# Nanobody swaps against a putative quinol monooxygenase

The target is a putative quinol monooxygenase from Shimia.

Target sequence: MRETVVVSFSTDERDADHVASALKTLAARARNMPGCVSYAATTVEDDPSEFHIRQKWDNATSWTEYLNSEAHFDFQIAVFGMLSDLTISKQAPLRSSRTLCLALAS

Starting nanobody, numbered sequentially along the chain: QVQLQESGGGLVQAGDSLRLSCAASGRTDGINIMGWFRQAPGKEREFVAGINWSSGRTHYADFVKGRFTISRDNVKNTVYLQMNSLKPEDTAVYYCAAKVLVPSGGEARLISYWGQGTQVTVSS

In silico complex, binder last:
Amino acid sequence: MRETVVVSFSTDERDADHVASALKTLAARARNMPGCVSYAATTVEDDPSEFHIRQKWDNATSWTEYLNSEAHFDFQIAVFGMLSDLTISKQAPLRSSRTLCLALAS
Amino acid sequence: QVQLQESGGGLVQAGDSLRLSCAASGRTDGINIMGWFRQAPGKEREFVAGINWSSGRTHYADFVKGRFTISRDNVKNTVYLQMNSLKPEDTAVYYCAAKVLVPSGGEARLISYWGQGTQVTVSS
Repeated sequence: MRETVVVSFSTDERDADHVASALKTLAARARNMPGCVSYAATTVEDDPSEFHIRQKWDNATSWTEYLNSEAHFDFQIAVFGMLSDLTISKQAPLRSSRTLCLALAS
Repeated sequence: QVQLQESGGGLVQAGDSLRLSCAASGRTDGINIMGWFRQAPGKEREFVAGINWSSGRTHYADFVKGRFTISRDNVKNTVYLQMNSLKPEDTAVYYCAAKVLVPSGGEARLISYWGQGTQVTVSS
């Protein structure tokens, strides 16, 4: 089953360019990893210090291999101590159409 | 929720060796990375060495590579820094640091924790 994962964090303003650069390197490496369907890193409009990374992986195993990878480790070392409020959220699809249709038809 | 306790600092002569330890306690089952930073008087804190907790892979700052070795004991949740061929410019407060994955409601957080530091002084 595909995994959709959103990672969010912020930085101090003076670290934002460094973190963005390190994140571009991470994204390029991650896109080449087995099981990576997509990997997109963005900042919030008008706030280059707030980052969002939307990832899709073929399955939970591929995502776990990414977390333990050299690419992920090198990124975390490069930005160590610079990230605030880092969250990892797994996204689920909306409930199945059959179940949802029954609830709405009532 | 994670406590980091450093030990092993002290006053030594140039050329001596010293071994730092840092024990993690509390909610430790999410440890992702542990490592060492240092801060000399009048300078910014700088990375020294780090270890990926699950794989054991290490990374060293260029200036200490070859003289220092980081290692871990998974059972004791302890990271070590073996410091050989110490120089006066290695004089600093050494800080243990950890990144810990912590569940929080429907999400996880990756939180940084710091020890209080241990002084290493290398005299000529």

Binding was never measured, and every structure and outcome here is a computed prediction.

## CDR3 and the target's strand

Problem: What does swapping R to Y at position 109 in the binder's CDR3 do?

Solution: Predicted affinity decreases. R109 rests against target T87, whereas the tyrosine only grazes target I88. A rigid ring seems a poor substitute for a long, flexible, positive side chain.

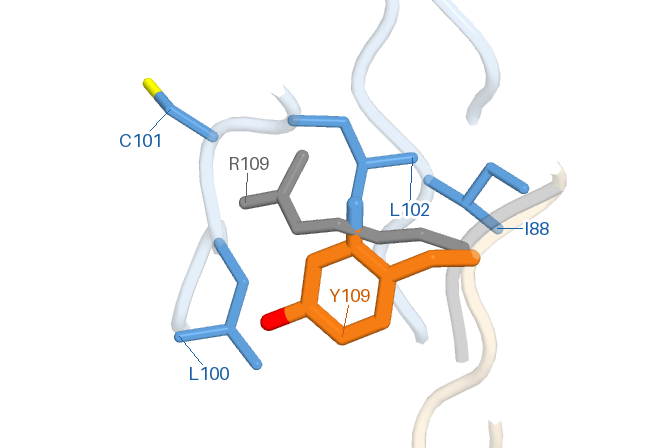
R to Y at position 109 near target I88, L100, C101 and L102, with the old binder overlaid on the new pose (old side chain gray, new orange, target blue). The close-ups each come from a single predicted structure, whose polar contacts are dashed; some don't hold up in repeat predictions, and the text doesn't count them.

Problem: How does A to P at position 108 fare?

Solution: It ranks worse. Proline keeps the backbone hydrogen bond to target I88 and adds packing there, so the contacts don't explain the loss. Its ring may constrain the backbone unfavorably.

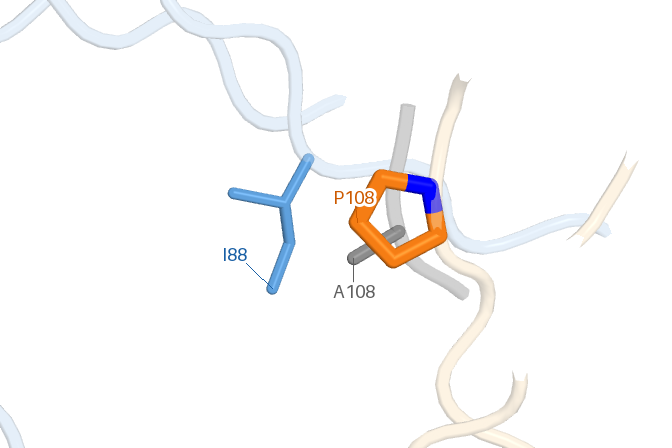
A to P at position 108, beside target I88.

Problem: What follows from E to T at position 107?

Solution: Computed binding holds about level, and the swap is dropped. A hydrogen bond to target S89 becomes simple packing, while binder R109 gains a salt bridge to target D85, perhaps compensating.

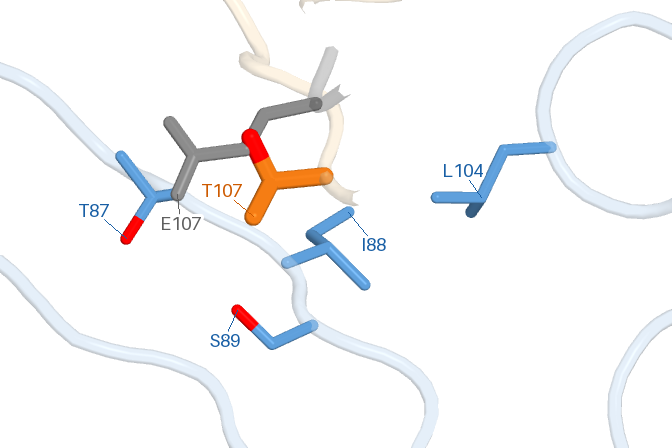
E to T at position 107, with target T87, I88 and S89.

Problem: What about R to D at position 109?

Solution: This is expected to be a much weaker binder. Aspartate loses the contact with target T87 and only brushes L86 and I88. Its negative charge is probably unwelcome near the target's D85.

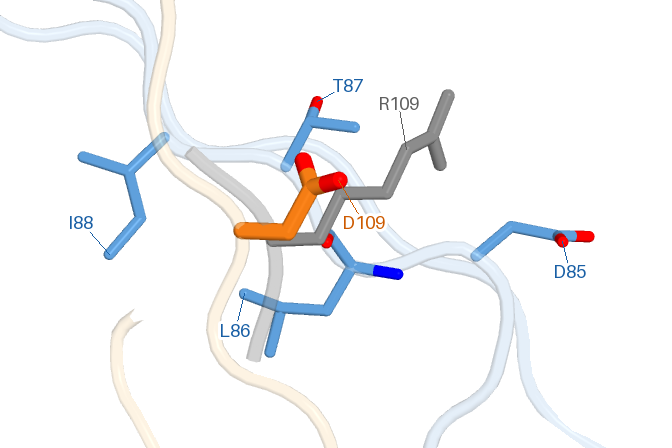
R to D at position 109, with target D85 through I88.

## CDR3 and CDR2 across the site

Problem: What happens with K to S at position 99 in CDR3?

Solution: Predicted affinity is essentially unchanged, and K99 stays. Both side chains lie against target F80, suggesting that this contact alone doesn't need lysine's length.

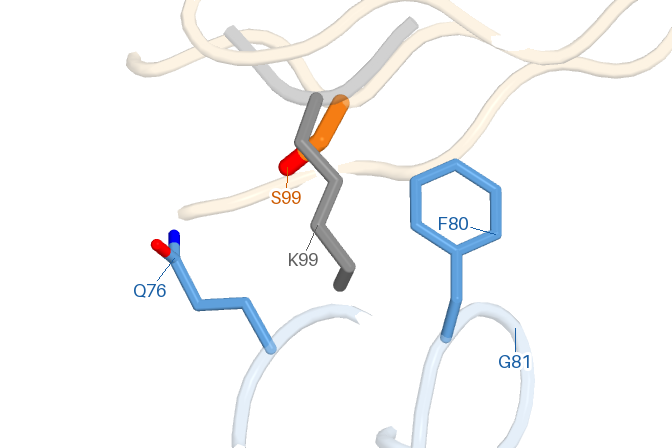
K to S at position 99, with target Q76, F80 and G81.

Problem: How does S to Y at position 54 in CDR2 compare?

Solution: It ranks about the same and is not kept. Serine's hydrogen bond to target N68 gives way to tyrosine packing against that residue, apparently an even trade.

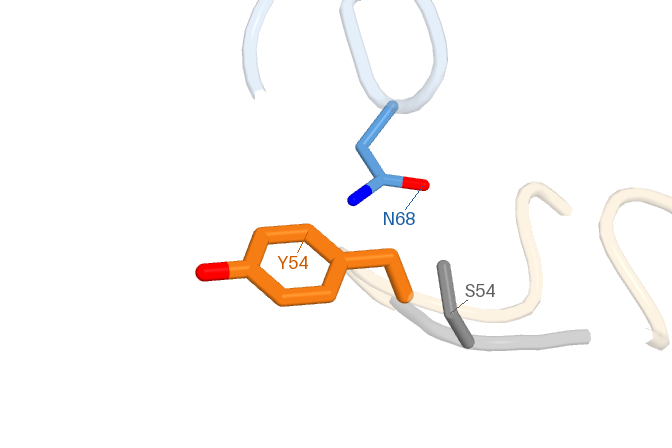
S to Y at position 54, beside target N68.

Problem: What does R to K at position 109 do?

Solution: Computed binding hardly moves, so arginine remains. Lysine preserves the contact with target T87. Taken with tyrosine and aspartate, this suggests a preference for a long, positive side chain.

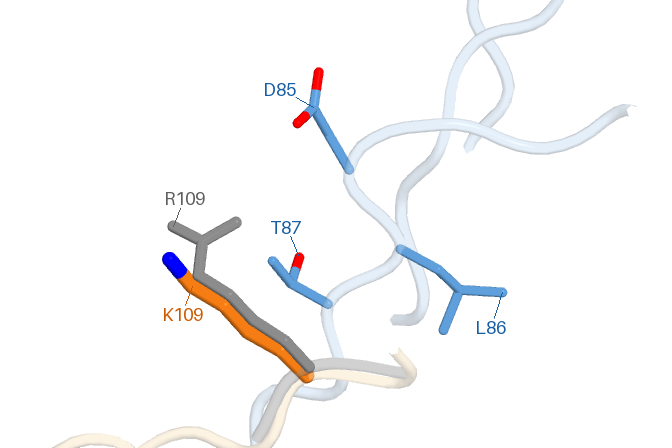
R to K at position 109, with target D85, L86 and T87.

Problem: What comes of A to S at position 108?

Solution: Predicted affinity increases, and this design becomes the current lead. The backbone bond to target I88 persists. The gains appear in CDR2, where binder N52 and S55 hydrogen-bond to target E70 and binder S54 settles against target N68. Serine may subtly shift the pose, though its own contacts don't show how.

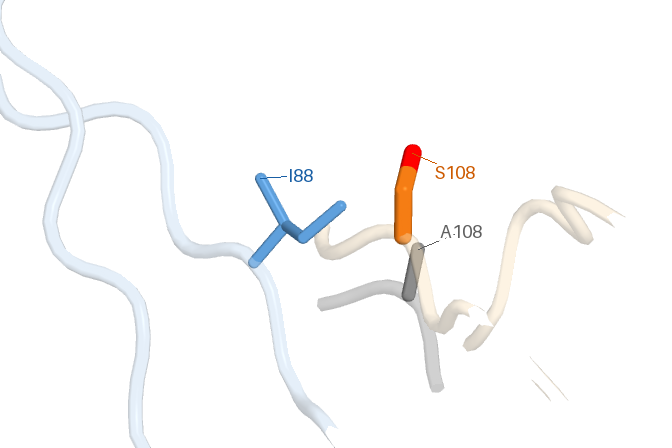
A to S at position 108, beside target I88.

Problem: How does S to N at position 112 in CDR3 fare?

Solution: It is inferior to the current lead by the score. Serine has no steady target contact, and asparagine only skims target L83. Binder K99 gains contact with target Q76, but binder N52 loses its hydrogen bond to target E70, which may account for the drop.

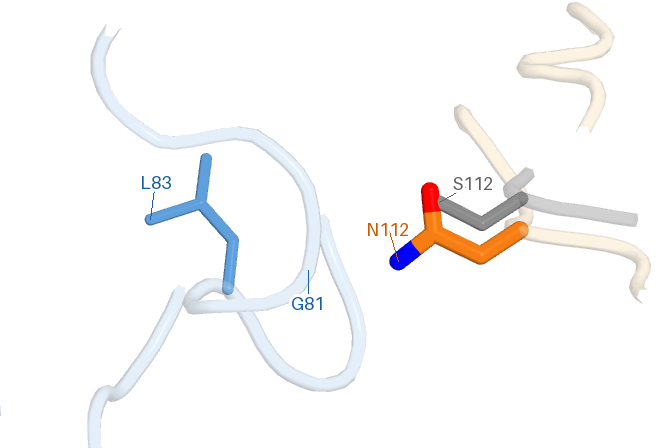
S to N at position 112, with target G81 and L83.

## CDR2 and the target's helix

Problem: What is the effect of N to D at position 52?

Solution: Computed binding goes down sharply. Asparagine hydrogen-bonds to target E70 and the backbone of N68, while aspartate keeps only the packing against target F73. Binder N32, S54 and S55 also lose contacts with target L67, N68 and E70, respectively. Aspartate lacks the amide's hydrogen donor and probably repels E70.

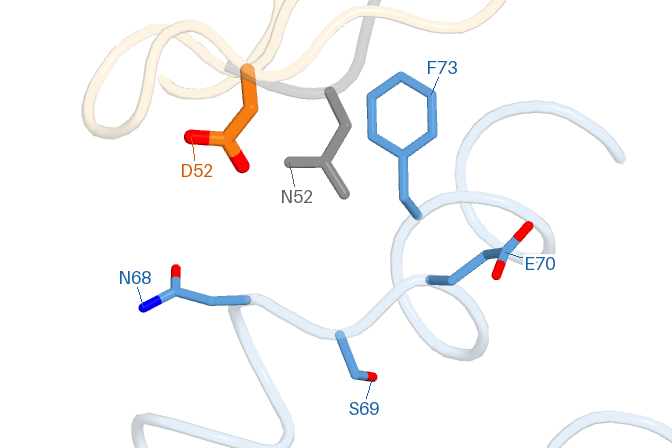
N to D at position 52, with target N68, S69, E70 and F73.

Problem: What about H to L at position 59?

Solution: The design ranks better and takes over as the current lead. Histidine touches target F73 and I77. Leucine keeps only F73 in this model, while binder S112 gains contact with target F80. A nonpolar side chain plausibly suits this hydrophobic helix face better.

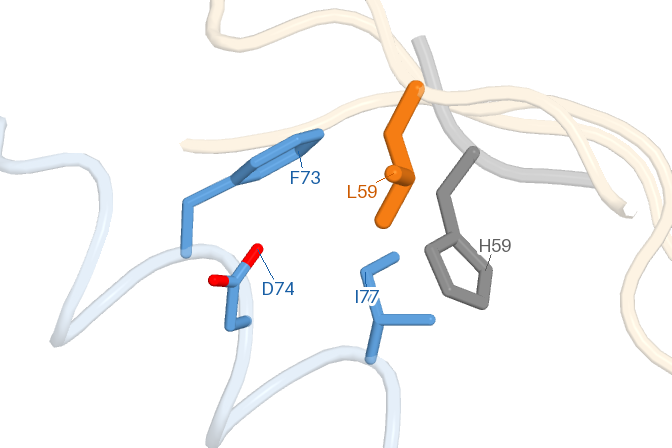
H to L at position 59, with target F73, D74 and I77.

Problem: What does G to E at position 50 do?

Solution: It ranks far worse. Glycine lightly touches target F73, but the glutamate variant cannot be placed reliably, so its contacts are unknown. Bulk and charge beside that ring are plausible causes.

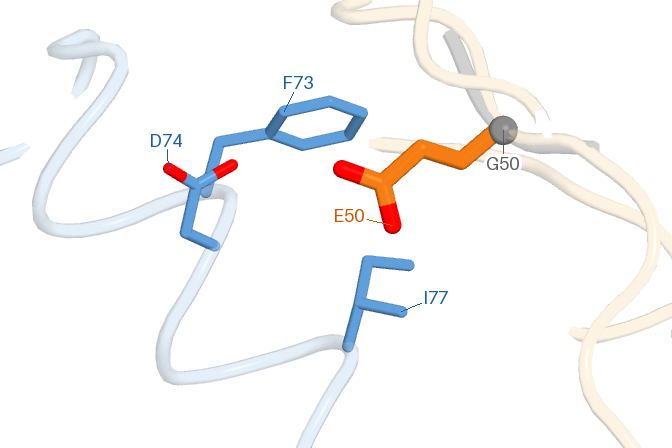
G to E at position 50, overlaid on the earlier design's pose, with target F73, D74 and I77.

Problem: And G to V at position 50?

Solution: Predicted affinity decreases steeply. Valine meets target F73 and I77, and binder N32 gains a hydrogen bond to target Q76. However, binder N52 loses its bond to the target's N68 backbone, and binder L110 and S112 lose contact with target Q76 and F80. Both swaps suggest there is little room here for a side chain.

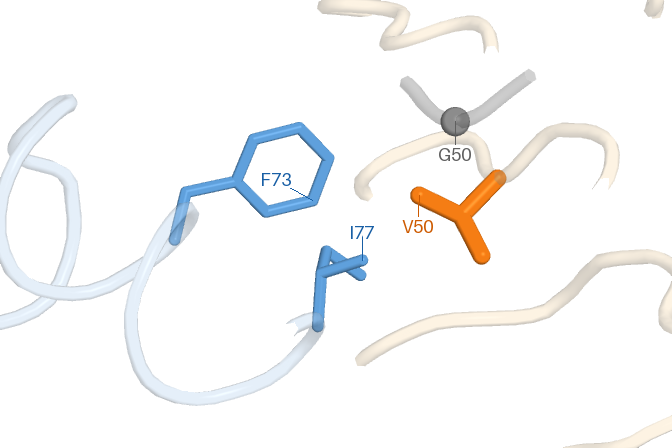
G to V at position 50, with target F73 and I77.

## CDR3 and CDR2 around the helix and strand

Problem: How does K to S at position 99 fare in the current lead?

Solution: Computed binding goes down. Here lysine hydrogen-bonds to target Q76 besides touching F80, and serine scarcely reaches either. Binder N32 gains a bond to Q76, but binder N52 loses its bond to target N68, and binder L110 leaves Q76. The swap was neutral earlier, so lysine seems to matter more once it engages Q76.

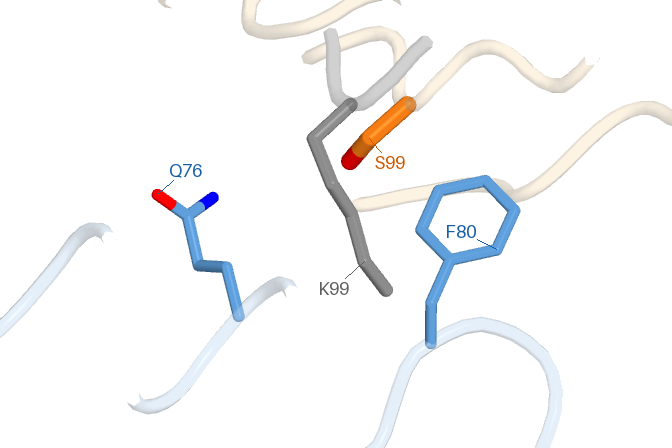
K to S at position 99, with target Q76 and F80.

Problem: What follows from N to K at position 52?

Solution: A far weaker binder is expected. Lysine still touches target F73, but hydrogen-bonds to the backbone of L67 instead of N68. Binder R57 gains contact with F73, while binder L110 loses target Q76. With either charge faring badly, asparagine's compact, neutral amide appears to be what fits.

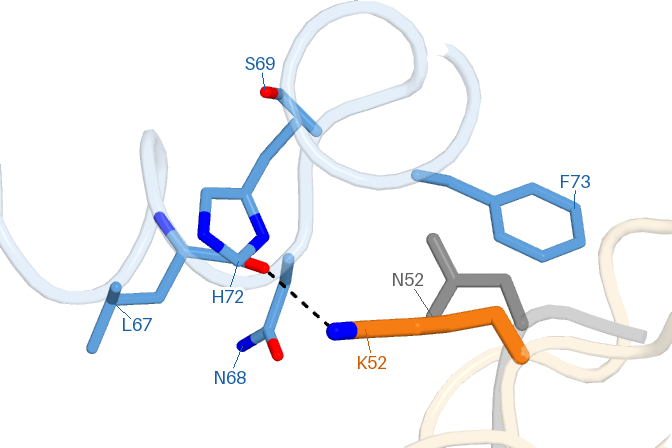
N to K at position 52, with target L67, N68, H72 and F73.

Problem: What does G to D at position 106 in CDR3 do?

Solution: It is superior by the score and is kept. Glycine has no steady target contact, aspartate just grazes target K90, and binder S112 loses contact with target F80. Attraction to K90 may help, but so faint a contact leaves the gain largely unexplained.

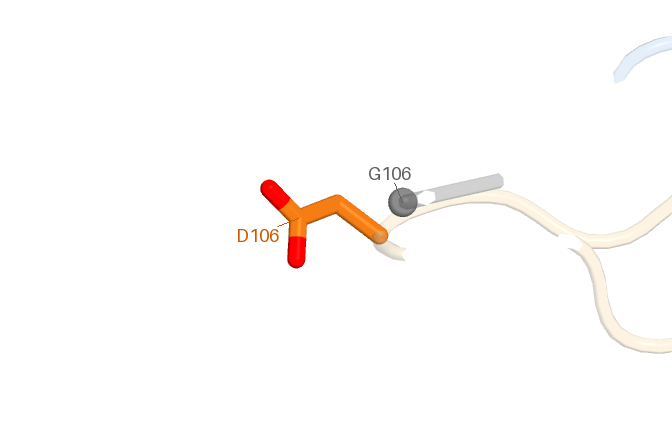
G to D at position 106, with no target residue close enough to be drawn.

## The whole interface

The best design overall carries H to L at position 59, G to D at position 106 and A to S at position 108. It ranks far better than the start, and its interface is predicted with confidence.

Final sequence: QVQLQESGGGLVQAGDSLRLSCAASGRTDGINIMGWFRQAPGKEREFVAGINWSSGRTLYADFVKGRFTISRDNVKNTVYLQMNSLKPEDTAVYYCAAKVLVPSGDESRLISYWGQGTQVTVSS

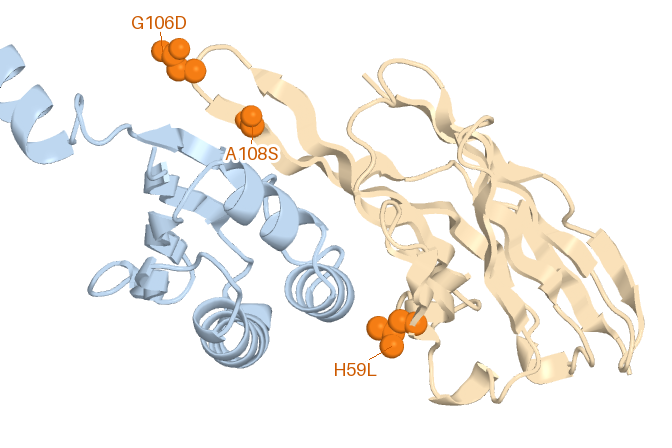
The final complex, with the target pale blue, the binder pale orange and the changed side chains as orange spheres.

The predictions favor nonpolar cover for the target's F73, I77 and F80. In the final model, binder I33 and L59 meet F73, binder F47 and L59 meet I77, and binder F37, A97, K99 and W114 surround F80. Glycine is preferred at binder position 50, and lysine at 99 when it can reach target Q76.

Around target N68 and E70, they favor polar partners, especially the neutral amide of binder N52. Binder S55 adds a hydrogen bond to E70, and binder R57 a salt bridge.

Along the target's strand, binder S108 and L110 pair backbone to backbone with target I88 and L86. The predictions favor serine at binder position 108, arginine or lysine at 109 near target D85, and aspartate at 106. They disfavor added bulk at 50, either charge at 52, proline at 108, tyrosine or especially aspartate at 109, and asparagine at 112.